# Nanobody substitutions against a Eubacteriaceae cAMP-binding protein

The target is a cAMP-binding protein from Eubacteriaceae: MVIREKHNACEECGFCTSSIPLLDGIPQEERREMLKSSPHLDMSEGDFLFYEGENVNTIWIIRKGTVKLTRSDIDGREQIVGIFSDSEAIWEGIFLKESVYPYSAVCMTDVSVCAVSMENFSRVLSDPRTARSIITLLSQKLHDANTRNILLATKSPAAKIAGLLVYHKERSRETHIALKLQDIAASLNLRPETVSRKLREFEKSGLITRAGKGKIDILDFEGLHGVYEAGRNEPSVGGEQNPKD

The starting nanobody, numbered sequentially along the chain: QVQLQESGGGLVQAGGSLRLSCAASGRLFRIAIFGWFRQAPGKEREFVAAIDAVTDNTKYVDSVKGRFTISRDNSKNTVYLEMNSLKPEDTAVYYCGASLRRGPGVESVDFYSYWGQGTQVTVSS

Computed backbone of the complex, before any changes:
């Protein structure tokens, strides 16, 4: 549980030169200077990047690992509103006036992260080309949020779980999906028992395999995507299972 | 490892000002959460203010808001507590704490793993 600053991480791993969508519109020299001047932290599973109620003033860029955005309801149940992994950043709230985090950021794995201050980031926003790149990324994030809303509106538990796995696979560069049973349940508002049963069915059908410690590999992406689409788009015919509106 | 040394305490008249310093040694100064706590005779050590070295976010107990300011200077590896409009009830030994953890509970003594020896602040009527 000891957070360590890691100097020279960009020079050792090349992260300052890798593709980071938030930063791709920024000239390489400005990007390098910004990342080199920013704290680099190595964190353990369960550690907080930030917690609910803190002021939003930092861009958290994940170099490696997975972070969940979570909030507890009145009954203490965890609700996951987002999951972020390699090369992704938590940054959208920095443009909201006098905002505080409405949720906490908790490491789901060991995480390496770069903490860029809003002050340092704002300097590069004066370039209109950088600003346009940010607008494009905001449009993509809005699209992703709408996709997630459609997923959550899906009634079939099998389709929900399949959709979530596809959603994260398409947005992750990892070879495996690092989602524990409880995190899947919290993301989909399903009981853990239901999630466990459906994952076992997917595994038996050859759609996925469980790599242990909450890691899931998709063995048949097209088949898994088909489970999602079938449950989302079922017509109302004889033998119907999940009618829509 | 972080090692901490407070200084800047002393005797001051009510309404006066003092600036406390917490010199932090070690290579982790840029990432720790620093807290100022105080302990009056016969009382528990209580939270005064905290600063997150990564974000520069601060937190204050209500009784010192608007009077005390926590800040830091990276060039000197030093955390400051600037205390203005001092009152006799501010009389206490002031301690600097540091933590390499991040999360809720910065107001709790138990959040902090490293402590200085304390500096006495006395505010006369």
């Amino acid at each position: 549980m000891v957070i360590r600053e890691k100097h020279n991480a960009c020079e050792e791993c090349g992260f300052c030169t890798s593709s980071i969508p938030l930063l791709d519109g920024i000239p390489q020299e400005e990007r390098r200077e910004m990342l080199k001047s920013s704290p680099h932290l190595d964190m353990s599973e369960g550690d907080f990047l930030f917690y609910e109620g803190e002021n939003v003033n930092t861009i958290w860029i994940i170099r490696k690992g997975t972070v969940k955005l979570t909030r507890s309801d009145i009954d203490g149940r965890e609700q996951i509103v987002g999951i972020f992994s390699d090369s992704e950043a938590i940054w959208e709230g920095i443009f909201l006036k006098e905002s505080v985090y409405p949720y906490s950021a908790v490491c789901m794995t060991d995480v390496s992260v770069c903490a860029v201050s809003m002050e340092n980031f704002s300097r590069v926003l004066s370039d209109p080309r950088t600003a346009r790149s940010i607008i494009t990324l905001l449009s993509q994030k809005l699209h992703d949020a709408n996709t997630r809303n459609i997923l959550l509106a899906t009634k079939s538990p099998a389709a929900k779980i399949a959709g979530l796995l596809v959603y994260h696979k398409e947005r992750s560069r990892e070879t495996h999906i690092a989602l524990k049973l409880q995190d899947i349940a919290a993301s989909l508002n399903l009981r853990p028992e239901t999630v466990s049963r459906k994952l076992r069915e997917f595994e038996k059908s050859g759609l996925i395999t469980r790599a242990g410690k909450g890691k899931i590999d998709i063995l048949d992406f097209e088949g898994l995507h088909g489970v999602y689409e079938a449950g989302r788009n079922e017509p109302s015919v004889g033998g119907e299972q999940n009618p829509k509106d | 490892q972080v090692q901490l040394q407070e200084s800047g305490g002393g005797l001051v008249q009510a309404g006066g000002s003092l600036r406390l310093s917490c010199a932090a040694s070690g290579r982790l100064f840029r990432i720790a959460i620093f807290g100022w706590f105080r302990q009056a005779p016969g009382k528990e050590r209580e939270f005064v203010a905290a600063i997150d070295a990564v974000t520069d976010n601060t937190k204050y107990v209500d009784s010192v808001k608007g009077r005390f300011t926590i800040s830091r200077d990276n060039s000197k590896n030093t955390v400051y507590l600037e205390m203005n409009s001092l009152k006799p009830e501010d009389t206490a030994v002031y301690y600097c704490g540091a933590s390499l953890r991040r999360g809720p509970g910065v107001e709790s003594v138990d959040f902090y793993s490293y402590w200085g020896q304390g500096t006495q602040v006395t505010v006369s009527s």

All structures and binding outcomes here are computed predictions, untested by experiment.

## Trial 1: Asp56Gly, Ser99Ala, Arg102Lys

Q: How does the starting design respond to these substitutions?

A: It is predicted to bind far more weakly, with no reliable binding position. Asp56 and Ser99 have no steady contacts to lose. Arg102, in CDR3, rests against target Ile3, Phe48 and Trp60 and hydrogen-bonds to the target's Leu49 backbone. Lysine keeps the charge but lacks arginine's broad, flat tip, making it the likeliest cause. The starting design remains the current lead.

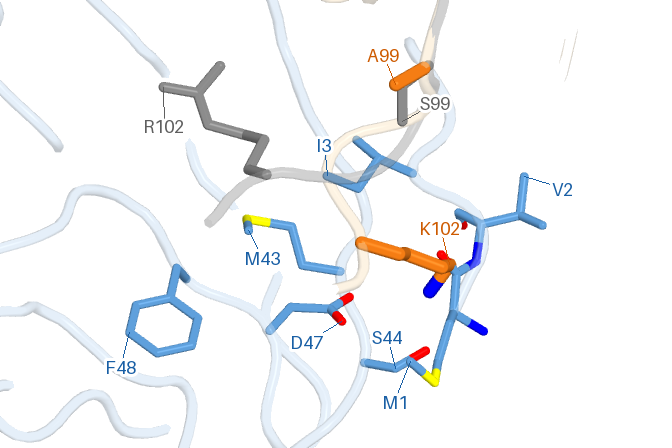
Arg102Lys and Ser99Ala overlaid on the earlier pose near target Ile3 and Phe48, with old side chains gray, new ones orange and target residues blue. Only one of the repeated predictions is pictured each time, with dashes for its possible hydrogen bonds; a bond that most other predictions lack is treated as absent in the text.

## Trial 2: Asp56Gly, Leu100Arg, Arg102Lys

Q: What if Leu100Arg takes the place of Ser99Ala?

A: This variant also ranks far below the current lead, and its placement is uncertain. In CDR3, Leu100 lies against target Val2 and pairs backbones with target Ile3. Arginine may suit that nonpolar spot poorly, although Lys102 is again a suspect.

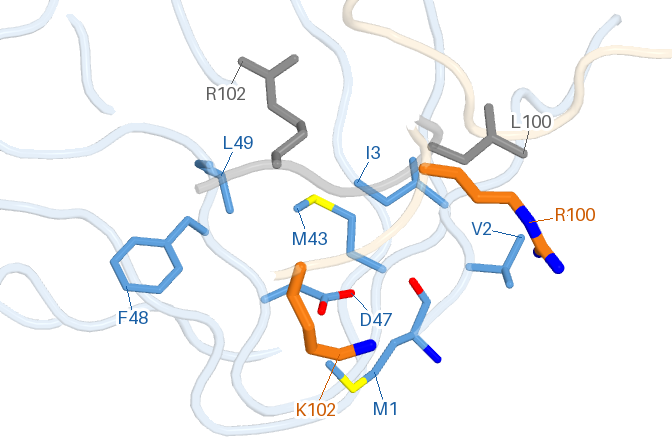
Arg102Lys and Leu100Arg overlaid on the earlier pose near target Val2, Ile3 and Phe48.

## Trial 3: Ile31Phe, Thr55Gly, Arg101Phe

Q: What comes of changing a residue in each CDR?

A: Predicted binding is greatly diminished, and no convincing complex forms. Ile31 in CDR1 nestles against target Arg4, Glu5 and Leu41, where a ring might be crowded. Thr55 in CDR2 touches target Trp60 and makes a backbone hydrogen bond to target Asn57; glycine removes its side chain and loosens the loop. Arg101 only grazes the target.

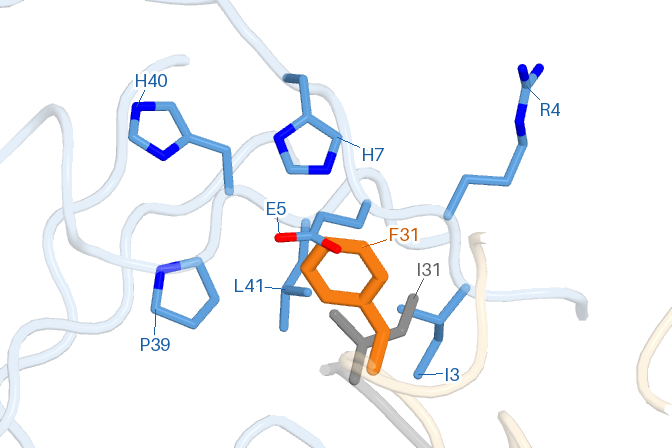
Ile31Phe overlaid on the earlier pose near target Arg4, Glu5 and Leu41.

## Trial 4: Thr55Pro, Leu100Phe, Gly103Tyr

Q: How do ring-bearing residues fare at these positions?

A: The design ranks far lower and cannot be placed with confidence. Proline lacks a backbone NH, which could upset position 55's bond to target Asn57. Phe100 adds bulk by target Val2, and Tyr103 replaces a glycine that skims target Phe48 and Tyr51. Any of these could be responsible.

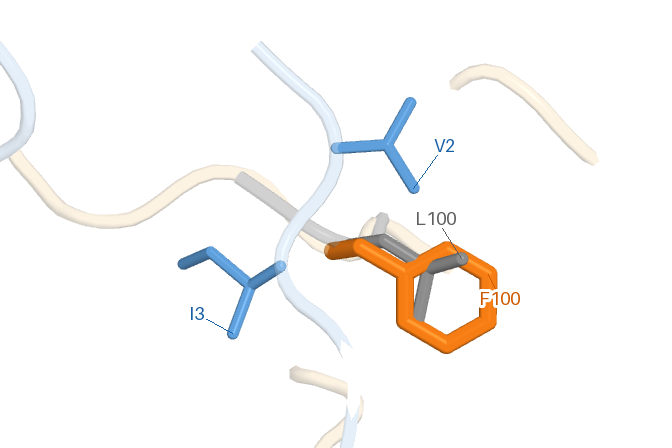
Leu100Phe overlaid on the earlier pose beside target Val2 and Ile3.

## Trial 5: Arg30Lys, Arg101Gln

Q: What happens when these arginines become lysine and glutamine?

A: Predicted binding is about unchanged, and the current lead stays. Arg30's salt bridge to target Glu5 disappears, as does Arg101's faint contact with target Met1 and Ile3. Meanwhile, binder Asn57 gains a hydrogen bond to target Glu54. Either the salt bridge matters little or the new bond offsets its loss.

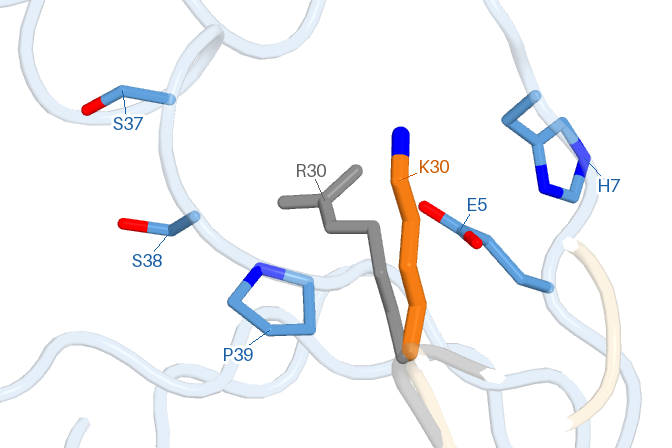
Arg30Lys near target Glu5, His7 and Pro39.

## Trial 6: Arg101Gln, Arg102Val, Gly103Leu

Q: What is the effect of rewriting this stretch of CDR3?

A: Much weaker binding is predicted, without a dependable pose. Gln101 is tolerated in trial 5, which points toward the other substitutions. Valine has no side-chain donor for the target's Leu49 backbone, and Leu103 may crowd target Phe48 and Tyr51.

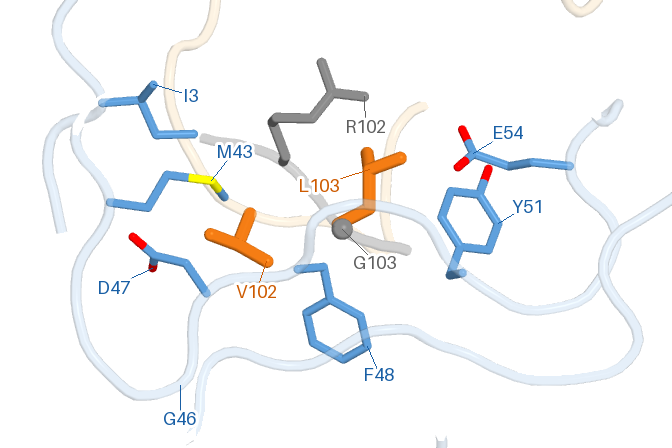
Arg102Val and Gly103Leu overlaid on the earlier pose near target Ile3, Phe48 and Tyr51.

## Trial 7: Leu28Tyr, Arg30Glu, Pro104Ile

Q: How does a charge reversal in CDR1 fare alongside these other changes?

A: The variant ranks lower. Tyr28 gains contact with target Arg4, and Glu30 forms a salt bridge with target Lys6 in place of the one to Glu5. However, Ile104 touches target Tyr51 without the proline's contact with Phe48. Binder Leu100 also leaves target Val2, and binder Arg102 leaves target Trp60. The CDR3 losses seem to outweigh the CDR1 gains.

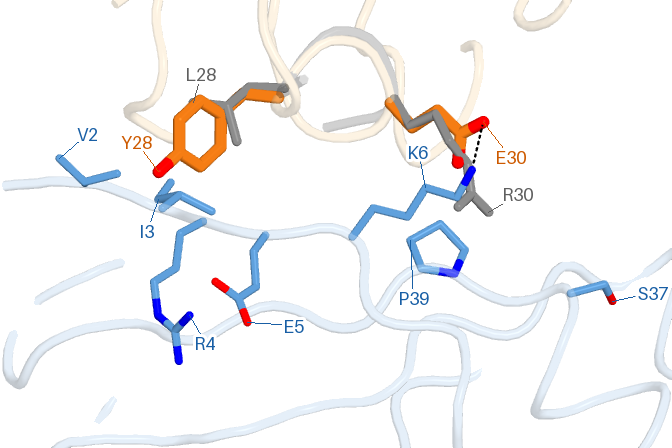
Arg30Glu and Leu28Tyr near target Arg4, Glu5 and Lys6.

## Trial 8: Leu100Arg, Arg102Lys

Q: What does this pair do without Asp56Gly?

A: It is predicted to diminish binding sharply, leaving the complex poorly defined. The drop in trial 2 therefore does not require Gly56. Disturbing the contacts of Leu100 with target Val2 and of Arg102 with target Phe48 and Trp60 is a plausible explanation.

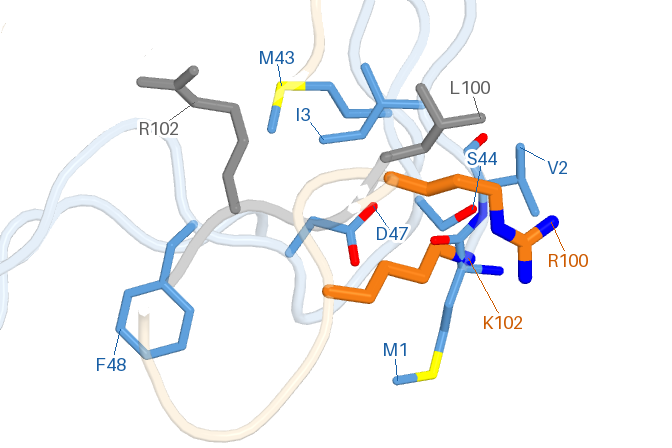
Arg102Lys and Leu100Arg overlaid on the earlier pose near target Val2, Ile3 and Phe48.

## Trial 9: Arg27Asn, Asn57Glu, Leu100Met

Q: Where does this combination rank?

A: It ranks far lower, with no trustworthy pose. Binder Asn57 hydrogen-bonds to target Asn57 and the backbone of target Asn55. Glutamate gives up that side-chain donor and brings negative charge toward target Glu54. Met100 stays nonpolar and Arg27 only brushes target Glu5, so Glu57 is the leading suspect, though untested alone.

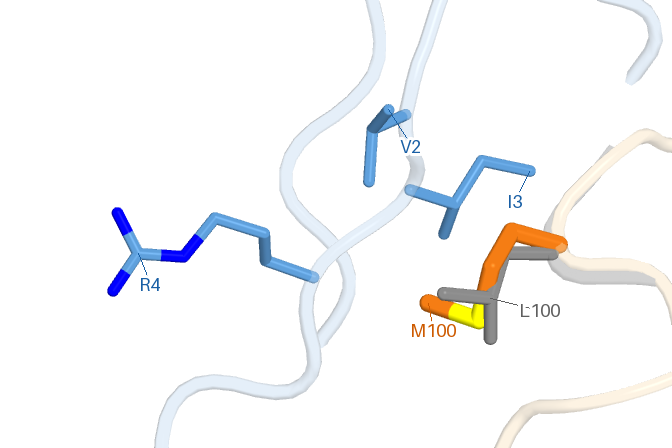
Leu100Met overlaid on the earlier pose near target Val2, Ile3 and Arg4.

## Trial 10: Phe29Asn, Leu100Arg

Q: What happens when Arg100 is paired with a CDR1 substitution?

A: The nanobody is predicted to bind far more weakly, and its position is unresolved. Phe29 has no steady target contact, though it may support its loop. Every variant so far that replaces Leu100 falls steeply, suggesting that this pose relies on leucine beside target Val2.

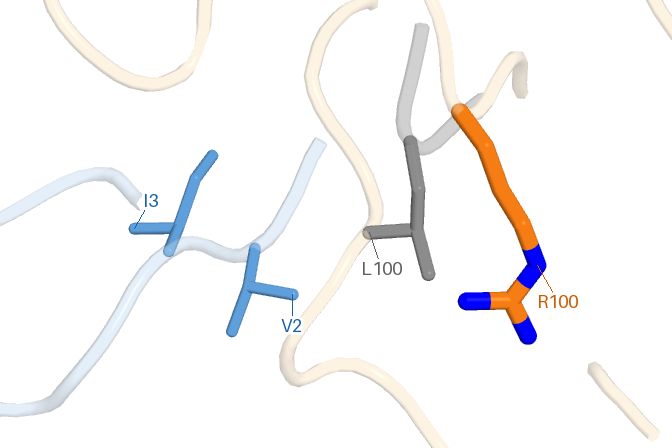
Leu100Arg beside target Val2 and Ile3.

## Trial 11: Leu28Thr, Arg30Ser

Q: What do small hydroxyl side chains do in CDR1?

A: They are predicted to boost binding, and this variant becomes the current lead. Thr28, like the leucine, makes no steady contact. Ser30 gives up the salt bridge to target Glu5 and lightly touches target Met1 and Val2.

The pose shifts. Binder Ile31 leaves target Arg4, Glu5 and Leu41, while binder Ala32 meets target Met1. Binder Phe29 takes over Leu100's role, lying against target Val2 and pairing backbones with target Ile3. The benefit probably comes from this rearrangement around the target's N-terminus.

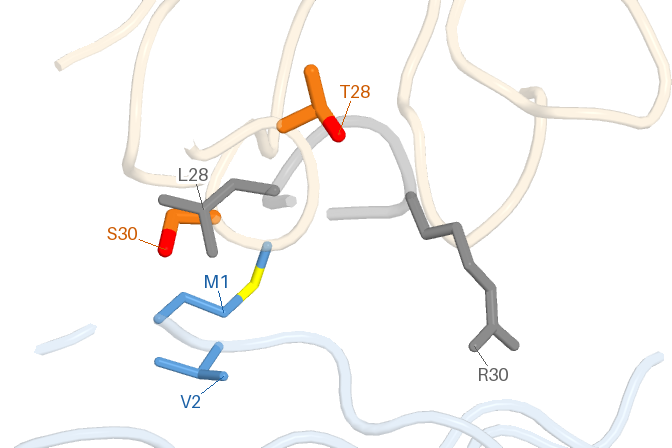
Arg30Ser and Leu28Thr near target Met1 and Val2, with the old binder overlaid on the new pose.

## Trial 12: Phe29Asn, Leu100Arg, Arg102Lys

Q: How do the substitutions of trials 8 and 10 behave together in the current lead?

A: Here they are predicted to boost binding, and all are carried forward. Asn29 loses contact with target Val2 but keeps the backbone pairing with target Ile3 and adds a hydrogen bond to that backbone. Position 100 now only grazes target Met1, whether leucine or arginine.

Lys102 retains the hydrogen bond to target Leu49 and the salt bridge to target Glu54 that Arg102 makes in this pose, while trading target Met1 and Trp60 for contact with Leu49 and Tyr51. Binder Val54 moves from target Trp60 to Met1 and Pro39. The shifted pose probably explains the reversal, since the leucine no longer anchors it.

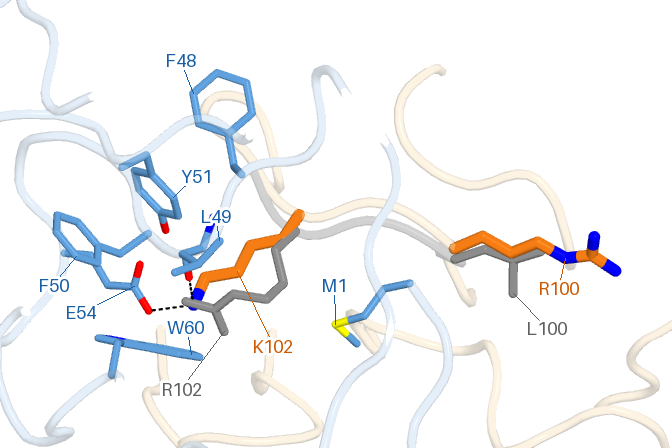
Arg102Lys and Leu100Arg near target Met1, Leu49, Tyr51 and Glu54.

## Trial 13: Asp56Gly, Asp110Glu

Q: What follows from replacing these aspartates?

A: The ranking stays about level, and neither substitution is kept. Neither position, in CDR2 or CDR3, holds a steady target contact before or after, which fits the neutral result.

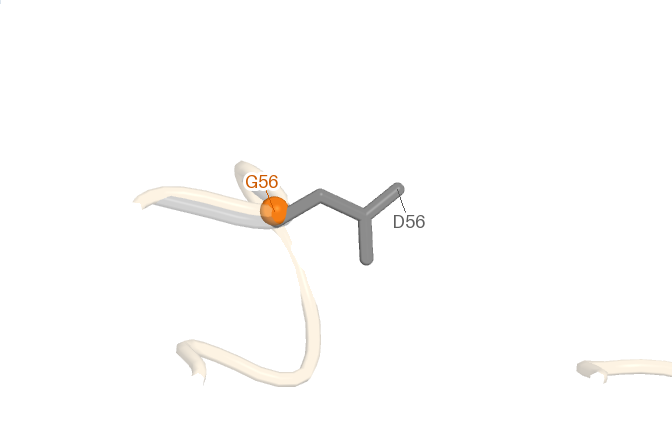
Asp56Gly, with no target residue near enough to be drawn.

## Trial 14: Ala32Ile, Asp52Ser, Thr55Ile

Q: How does the current lead take these changes in CDR1 and CDR2?

A: It is predicted to bind much more weakly, with no credible docking arrangement. Ser52 removes a negative charge near target Glu54, which might be expected to help. But Ile32 adds bulk where alanine meets target Met1, and Ile55 replaces the smaller, polar threonine by target Asn57 and Trp60. Crowding could be the cause, or Asp52 may help shape its loop.

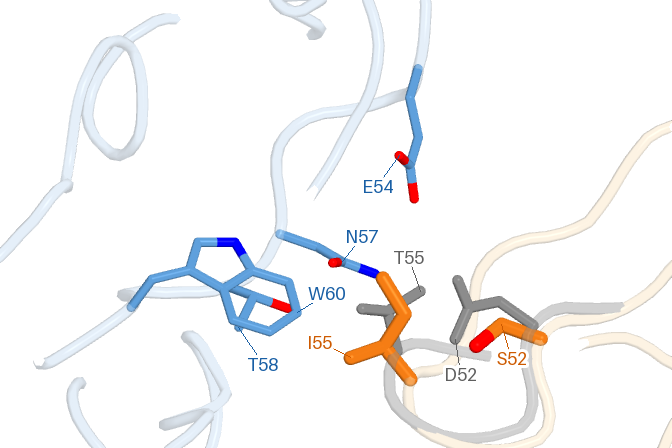
Thr55Ile and Asp52Ser overlaid on the earlier pose near target Glu54, Asn57 and Trp60.

## Trial 15: Ala53Val, Ser99Ala, Gly105Asp

Q: What do these substitutions at the margins of the interface do?

A: The variant ranks higher and becomes the current lead. Val53 in CDR2 brushes target Met1 as well as Ile3, while binder Val54 loses target Met1 and Pro39. Positions 99 and 105 in CDR3 remain without steady contacts. The contacts do not explain the gain; altered loop shape is one possibility.

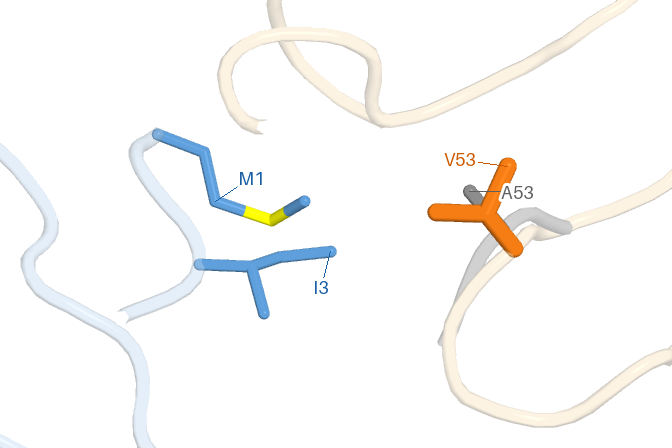
Ala53Val near target Met1 and Ile3.

## Trial 16: Ser30Leu, Thr55Trp, Pro104Ser

Q: What results from enlarging positions 30 and 55 and replacing the proline?

A: Predicted binding is greatly diminished, and the nanobody finds no reliable position, so the current lead stands. Trp55 may be too large for the site by target Trp60, and Ser104 gives up the ring that rests on target Phe48 and Tyr51. Leu30 enlarges a residue that only skims target Met1. Their separate effects are unknown.

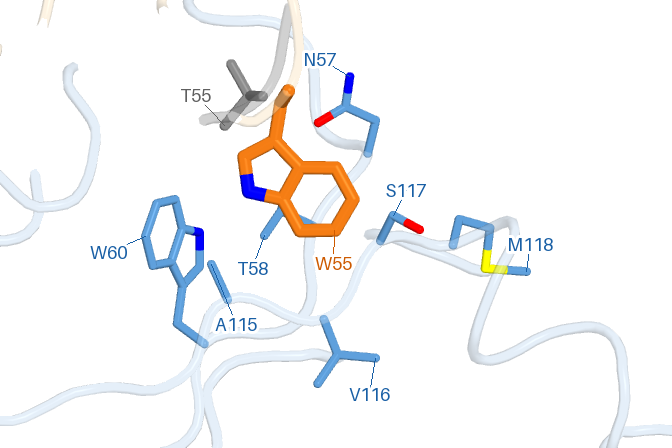
Thr55Trp overlaid on the earlier pose near target Asn57, Trp60 and Ala115.

## The final design

The best design, from trial 15, is: QVQLQESGGGLVQAGGSLRLSCAASGRTNSIAIFGWFRQAPGKEREFVAAIDVVTDNTKYVDSVKGRFTISRDNSKNTVYLEMNSLKPEDTAVYYCGAARRKGPDVESVDFYSYWGQGTQVTVSS

It carries Leu28Thr, Phe29Asn, Arg30Ser, Ala53Val, Ser99Ala, Leu100Arg, Arg102Lys and Gly105Asp. It ranks far above the start, and its interface is predicted with confidence.

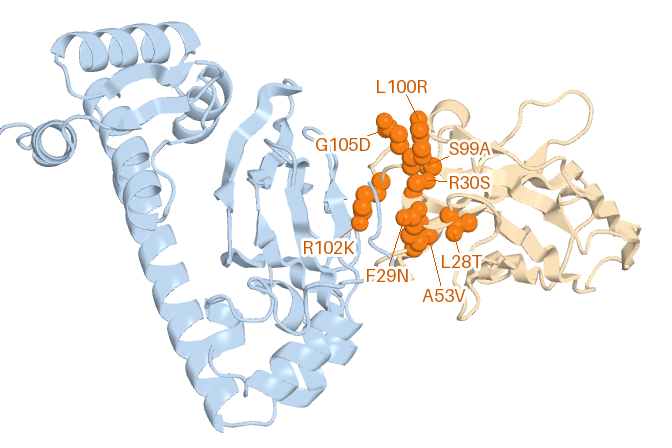
The final complex, with the target pale blue, the binder pale orange and side chains that differ from the start as orange spheres.

## What this target wants from a binder

The predictions favor backbone pairing with the target's N-terminus, where binder Asn29 bonds to Ile3 and binder Arg100 to Met1. Compact nonpolar side chains complete this region: binder Ala32 against target Met1, and binder Val54 against target Ile3 and Leu41. A small residue at binder position 30 accompanies this arrangement, and a salt bridge to target Glu5 appears dispensable.

Nearby, they favor a long, positive side chain at binder position 102, reaching the target's Leu49 backbone and Glu54, and proline at 104 against target Phe48 and Tyr51. In CDR2, they favor threonine at 55 beside target Trp60, and asparagine at 57 hydrogen-bonding to target Glu54, Asn55 and Asn57.

Variants that replace binder Thr55, Asn57, Gly103 or Pro104, or enlarge Ala32, all rank lower, so these changes look best avoided, although each is tried only in combination. Preferences also appear to depend on the pose: Arg100 and Lys102 feature in steep predicted losses in the starting design, yet belong to a predicted gain once CDR1 pairs with target Ile3.